Substitutions in a minibinder against an S-Ena type endospore appendage

The target was a protein of the S-Ena type endospore appendage, a filament on spores of the Bacillaceae.

Target sequence: MTKLVNHNKCSCNYHKTGPKKQDCFIKDEICGNFTMNCGCKDDVWTSPSFPVSGSITVFYESGCAGTLLVNIFSGINKIDTLMIPLACEGKNGNSKSITLKNFNRLEICCLGNCHDKCKACIGRFCLNINYRCM

Starting 90-residue minibinder: MPRARIDYLRQKREVTPVDDDENPLRIRLEYEVRRDKGGRINVHLGLSVYDADGELLLSFEKSFSSSSSSSLSSREVQERADAAALRFLR

The two are predicted to dock like this:
Amino acid sequence: MTKLVNHNKCSCNYHKTGPKKQDCFIKDEICGNFTMNCGCKDDVWTSPSFPVSGSITVFYESGCAGTLLVNIFSGINKIDTLMIPLACEGKNGNSKSITLKNFNRLEICCLGNCHDKCKACIGRFCLNINYRCM
Amino acid sequence: MPRARIDYLRQKREVTPVDDDENPLRIRLEYEVRRDKGGRINVHLGLSVYDADGELLLSFEKSFSSSSSSSLSSREVQERADAAALRFLR
């Protein structure tokens, strides 16, 4: 007795439905604050697995750096840098935004000297990123 | 040298299947991590699953707190939220 009839029931339809486990689309909105000590730099966001694409907005509220540096990486390669000047006295802070592809790390550099009236760069960041699940 | 401090991080994630041949589920995840004044890290997680008609099929929320050092980096915050989410979904 042959069991080939059962394999014919596993025919074309079975083959078409098999491989789509990873097929999804992700939208992430990630927002947070930072307080970065003068003279320091550190990551404020990293992707755990893979680079993403989307927009980055950083708001420099106040701080000891005349210009806040926001380094954007893809792996070990720095692919862009935002330069956000310190706002004039009495004004709200300044922000910069960029849309780019294939980044996985956001580093903020607060390169300025600590003094009595200012010990840290303060601000906020938001990411709006999109990617396929794999 | 001291590291950056993050007192607040929020992530909203929407997952949409790209396969149109089936009734796709839509998944919404929310992570919120906040350091309170006592130095504790508070994490709130939310998961909602909807069918193609927009009906809510599944909803979970979970909150927890942990004592941690006064200096928690952004990487550590994200790792704790991811770990909590992984346990929540398993």
């Amino acid at each position: 007795m042959t069991k080939l009839v059962n394999h014919n029931k596993c025919s074309c339809n079975y083959h078409k439905t098999g491989p789509k486990k990873q097929d999804c689309f992700i939208k992430d909105e990630i927002c947070g604050n930072f307080t970065m000590n003068c003279g320091c730099k550190d990551d404020v966001w990293t992707s755990p697995s893979f680079p993403v694409s989307g927009s980055i907005t950083v708001f420099y509220e106040s701080g000891c750096a005349g210009t806040l540096l926001v380094n954007i990486f893809s792996g070990i390669n720095k692919i862009d840098t935002l330069m956000i000047p310190l706002a004039c006295e009495g004004k709200n802070g300044n922000s910069k935004s960029i849309t780019l592809k294939n980044f996985n790390r956001l580093e903020i550099c607060c390169l300025g000297n600590c003094h009595d009236k200012c010990k840290a760069c303060i601000g906020r960041f938001c990411l709006n990123i999109n990617y396929r699940c794999m | 040298m001291p590291r950056a401090r993050i007192d607040y991080l929020r992530q909203k994630r929407e997952v949409t299947p790209v396969d149109d041949d089936e009734n796709p589920l839509r998944i919404r995840l929310e992570y919120e991590v906040r350091r309170d004044k006592g130095g504790r890290i508070n994490v709130h997680l939310g998961l909602s699953v909807y069918d193609a008609d927009g009906e809510l099929l599944l909803s979970f929320e979970k909150s927890f707190s942990s004592s941690s050092s006064s200096s928690l980096s952004s990487r550590e915050v994200q790792e704790r939220a991811d770990a909590a989410a992984l346990r929540f979904l398993r």

The site centred on the target's extended stretch from Asp23 to Asn37, with Asp42 to Trp45 nearby. The binder's first strand and the loop preceding it ran along this stretch through backbone hydrogen bonds, while a binder helix met Val44 and Trp45. All structures and binding changes here were predicted by computation, not observed. Each variant was compared with the template, the best design up to that point.

(1) With P17T included, the binder was predicted to outbind the starting design. Binder Pro17 had only grazed target Asp23 and Cys24, whereas Thr17 rested against Cys24. Threonine suits a strand better than proline, which may have helped, although the pose also shifted and binder Leu9, Val15 and Val18 lost contacts. This variant became the template.

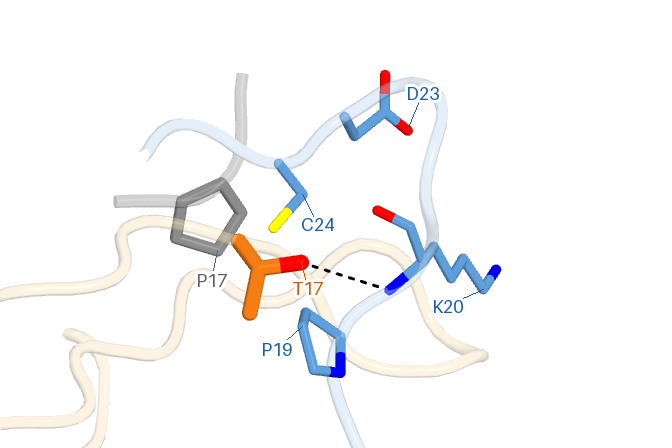
P17T near target Asp23 and Cys24, with the old binder laid onto the new pose, the old side chain gray, the new one orange and target residues blue. In every panel, a dashed line is a polar contact in that particular model; the text goes by what most predictions agree on, which may be fewer bonds.

(2) As for Q11I with R75Q, the modelled binding improved. In the binder's strand, Ile11 lay against target Ile30 as Gln11 had, plausibly making a better hydrophobic partner. In the helix, Arg75 gave up a salt bridge to target Asp43, and Gln75 merely brushed Thr46. Binder Leu9 regained target Phe125. Neither substitution was tested alone, and both were carried forward.

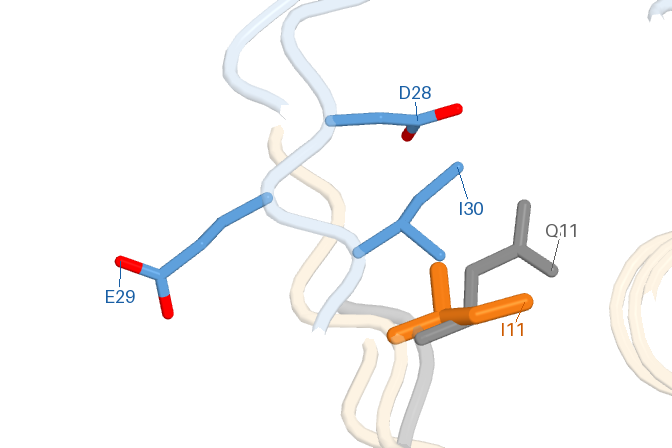
Q11I beside target Asp28, Glu29 and Ile30.

(3) On adoption of A4L, D7T and Y8G, the target was expected to be held about equally tightly. Binder Leu4 added target Val44 to the Met36 and Asp42 contacts of Ala4, and Thr7 bonded to the backbone of target Asn33. Gly8, however, lost the hydrogen bonds of Tyr8 to Asn33 and its contact with target Gly32. Gains and losses may have cancelled, and the template stayed.

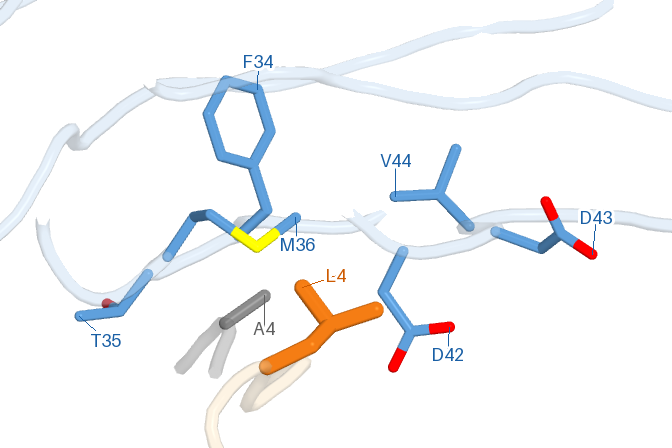
A4L among target Phe34, Met36, Asp42 and Val44.

(4) With I6N in place, predicted binding tracked the template closely. Loop residue Ile6 had made little contact, and Asn6 formed a hydrogen bond to the backbone of target Asn33. Binder Ser74 meanwhile lost its bond to target Val44. The substitution was not kept.

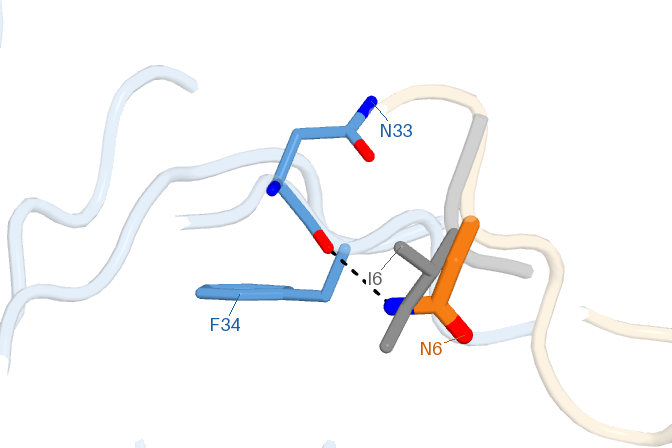
I6N near target Asn33 and Phe34, with the old binder laid onto the new pose.

(5) As for A4L, K12I and A85Q together, the binder was computed to bind better. Leu4 reached target Phe34 and Val44 as well as Met36 and Asp42, apparently filling a largely hydrophobic patch that alanine was too short to cover. Ile12 kept the backbone pairing of Lys12 with target Glu29, and helix residue Gln85 came just within reach of target Ile26 and Cys133. Binder Ile11 also gained target Asp28, and binder Gln78 gained Ile30. Leu4 offered the clearest rationale, but its share was not isolated. All three entered the template.

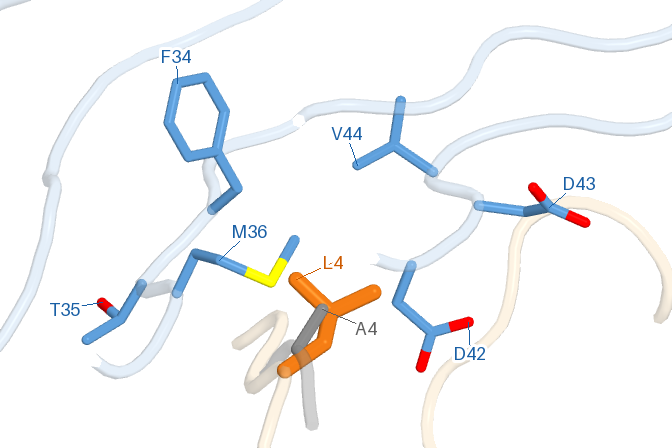
A4L with target Phe34, Met36, Asp42 and Val44.

(6) When I11E, I12H and T16G were adopted, the predicted hold on the target became far weaker. Glu11 placed a negative charge close to target Asp28 and against hydrophobic Ile30, a probable mismatch with both. His12 and Gly16 kept their backbone bonds to target Glu29 and Phe25, though glycine may have loosened the strand, and neighbouring Thr17 lost target Cys24. The set was discarded.

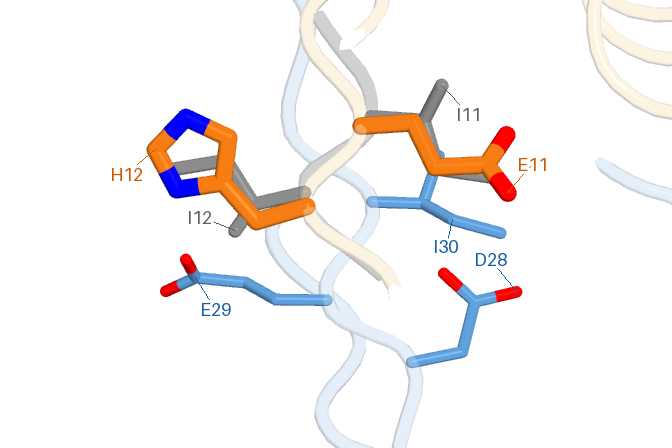
I11E and I12H against target Asp28, Glu29 and Ile30, with the old binder laid onto the new pose.

(7) With I6Q, D7E and V18R included, the binder was expected to match the template. Gln6 and Glu7 added hydrogen bonds to target Asn33, while Arg18, like Val18, hardly met target Asp23. Nearby, binder Pro2 and Arg3 lost contacts. As in variant 4, extra polar bonding at Asn33 brought no net gain, and nothing was retained.

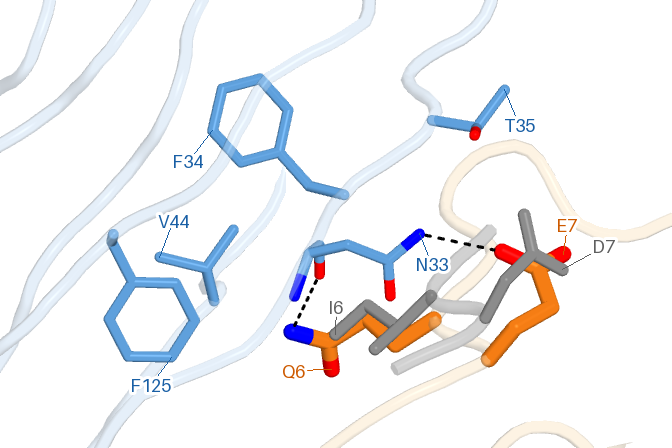
I6Q and D7E near target Asn33, Phe34 and Thr35.

(8) As for R3V, modelled binding remained about as before. Binder Arg3 had formed a salt bridge with target Asp42 and a hydrogen bond to the Lys41 backbone. Val3 lost both but kept the backbone pairing with Asn37 and the contact with Cys40. The charge therefore appeared dispensable, and the template was unchanged.

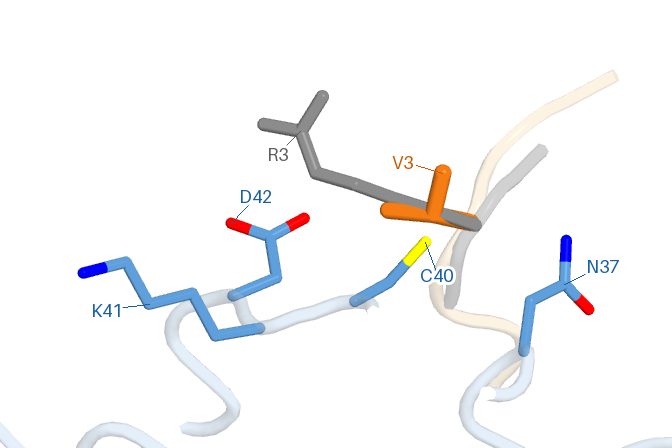
R3V among target Asn37, Cys40, Lys41 and Asp42.

(9) When R3V and R5V were adopted together, the target was predicted to be held more weakly. Since R3V alone had been neutral, the loss pointed to R5V, at least in this combination. Val5 preserved the backbone pairing of Arg5 with target Thr35, so local contacts did not explain the result. Farther away, binder Gln78 lost target Ile30 and Thr46. The pair was dropped.

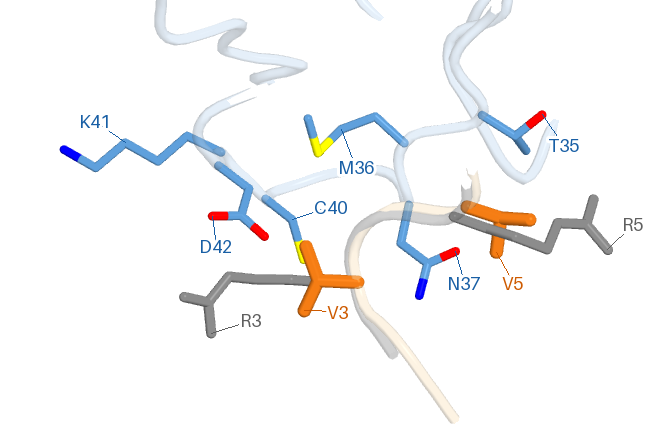
R3V and R5V along target Thr35, Asn37, Cys40 and Asp42.

(10) With I12V included, computed binding stayed level with the template. Both residues paired with target Glu29 through the backbone, and both are branched side chains that favor strands, which probably made them interchangeable. Ile12 was kept.

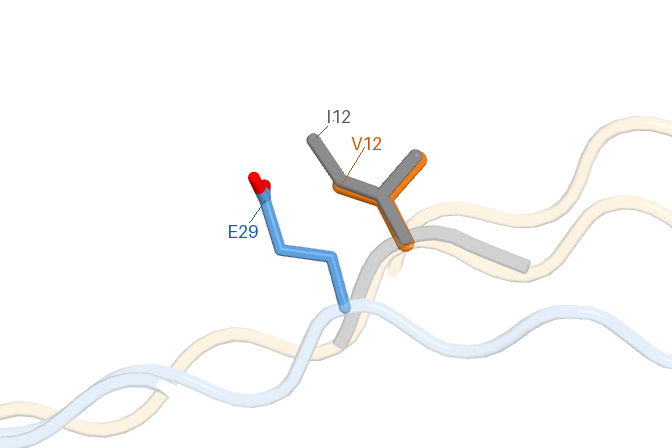
I12V opposite target Glu29.

(11) As for V18R alone, predicted binding was little changed. At the end of the binder's strand, arginine stayed as marginal to target Asp23 as valine had been, and no salt bridge formed despite the opposite charges. Val18 remained.

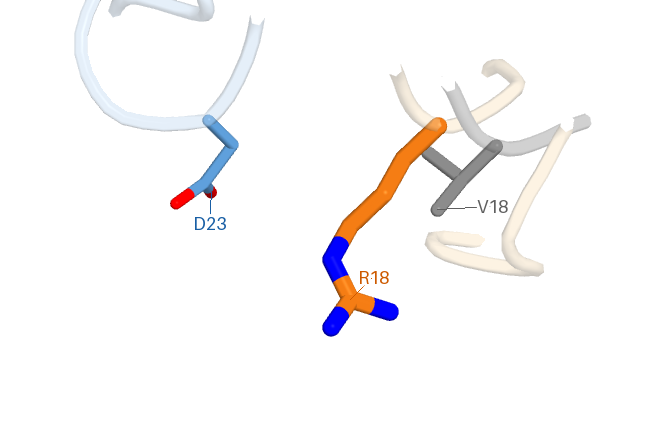
V18R near target Asp23.

(12) On adoption of R3K, L9E and E14M, the expected hold on the target weakened. Lys3 lost the salt bridge to target Asp42, although variant 8 had tolerated that loss. Met14 kept the backbone pairing with target Lys27. Glu9 lay against target Gly32, bringing charge where Leu9 had skirted hydrophobic Phe125, and binder Arg10 lost its salt bridge to target Glu29. L9E was a plausible but unproven cause, and the variant was set aside.

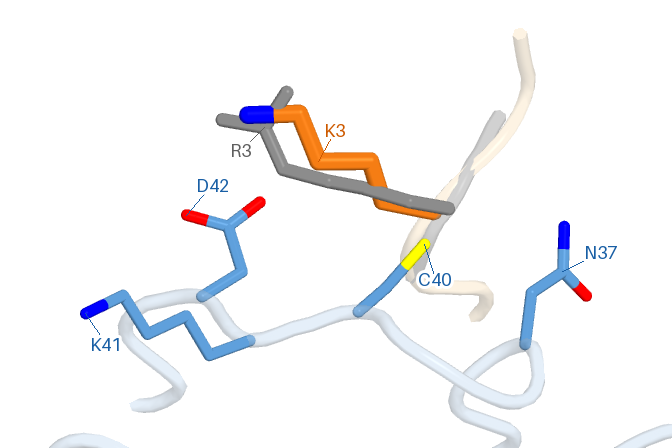
R3K among target Asn37, Cys40, Lys41 and Asp42.

(13) With R3H, Y8T and R13K included, the binder was predicted to underperform the template. His3 replaced the salt bridge to target Asp42 with a hydrogen bond, Thr8 kept the bonds to target Asn33, and Lys13 reproduced the contacts of Arg13. These modest changes did not clearly explain the decline, though binder Ile11 and Gln78 again lost target Asp28 and Ile30, respectively. None was kept.

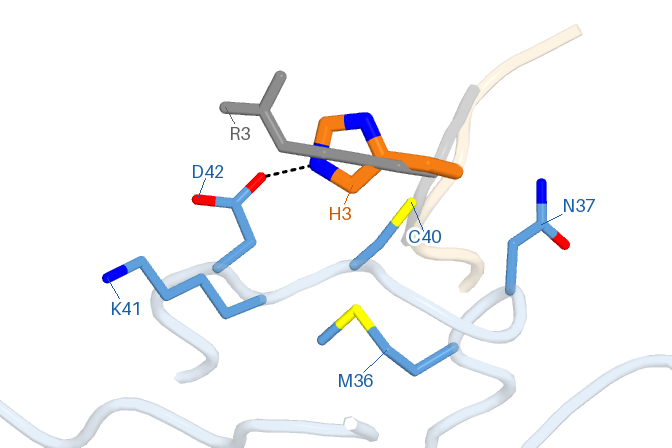
R3H among target Asn37, Cys40 and Asp42.

(14) As for L9F, modelled binding worsened. Phe9 pressed against target Ile30 and Phe125, making more contact than Leu9 had. However, binder Gln78 lost Ile30 and its bond to Thr46, moving toward target Pro48. The larger ring may have crowded out the helix contact, and Leu9 was retained.

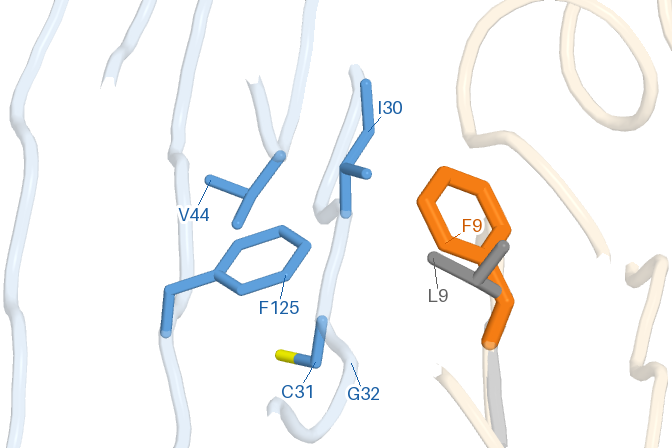
L9F among target Ile30, Gly32 and Phe125.

(15) When R13L and E14L were adopted, the target was computed to be held more weakly. Leu13 still lay against target Ile26 and Asp28 but could not supply the salt bridge to Asp28 or the hydrogen bond to Tyr131 that Arg13 had made. Leu14 kept the backbone pairing with target Lys27, and binder Ser74 lost its helix contacts. The missing polar bonds were a likely cause, though not isolated. Both substitutions were discarded.

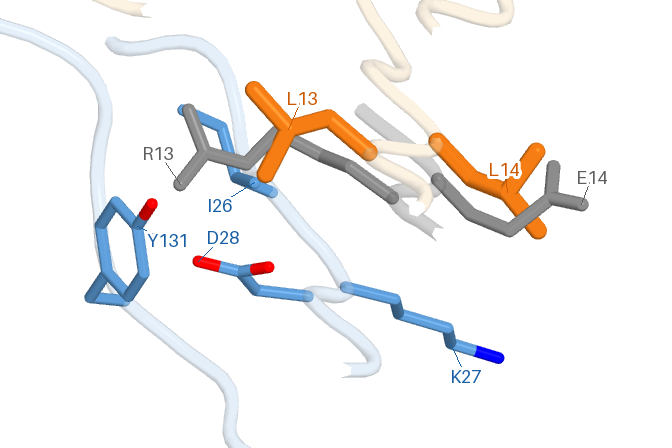
R13L and E14L beside target Ile26, Lys27, Asp28 and Tyr131, with the old binder laid onto the new pose.

(16) With L4Q, V15I and Q78D included, the binder was predicted to fall far short of the template. It could not be placed reliably on the target, so the new contacts were unknown. In the template, Leu4 had covered the patch around target Phe34, Val15 had touched Ile26, and Gln78 had engaged Ile30, Trp45 and Thr46. A polar residue at 4 and a shorter, charged one at 78 could each have been damaging. The set was not kept.

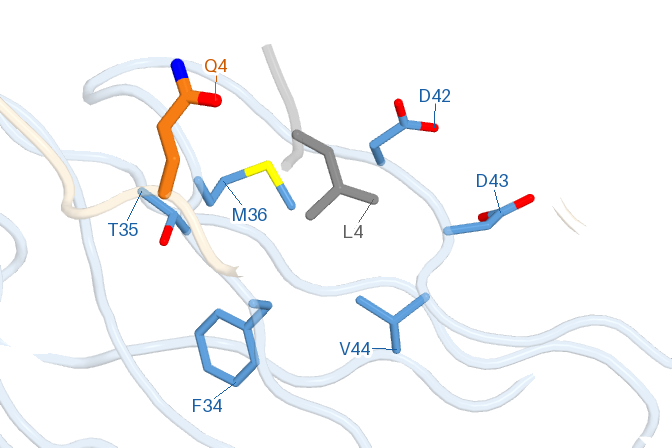
L4Q near target Phe34, Met36, Asp42 and Val44, with the variant laid onto the earlier design's pose.

The best design overall was variant 5, carrying A4L, Q11I, K12I, P17T, R75Q and A85Q. Its interface was modelled with confidence, and it was predicted to bind far better than the starting design.

Final sequence: MPRLRIDYLRIIREVTTVDDDENPLRIRLEYEVRRDKGGRINVHLGLSVYDADGELLLSFEKSFSSSSSSSLSSQEVQERADAAQLRFLR

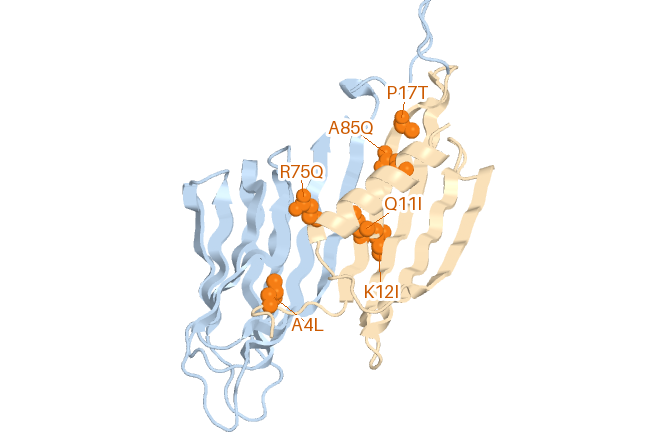
The final complex, with the target pale blue, the binder pale orange and the side chains that differ from the start as orange spheres.

The predictions favored a binder whose backbone paired with the target from Phe25 to Asn37, supported by a few well-matched side chains. These were leucine at binder position 4 over target Phe34, Met36 and Val44, isoleucine at 11 against Ile30, threonine at 17 against Cys24, and arginine at 13 bonding to Asp28 and Tyr131. In the binder's helix, Ser74 and Gln78 secured target Val44 to Thr46, with Gln78 also reaching Ile30. Of these choices, only Thr17 was tested singly.

The predictions also favored keeping Leu9 and Arg5, and allowed valine at 3 or 12, asparagine at 6 and arginine at 18. They argued against an aromatic ring at 9 and, from combined substitutions only, against acidic residues at 9, 11 or 78, glutamine at 4, glycine at 16 and a nonpolar residue at 13. Added contacts were not enough by themselves, and most weaker variants had lost the contact between binder Gln78 and target Ile30.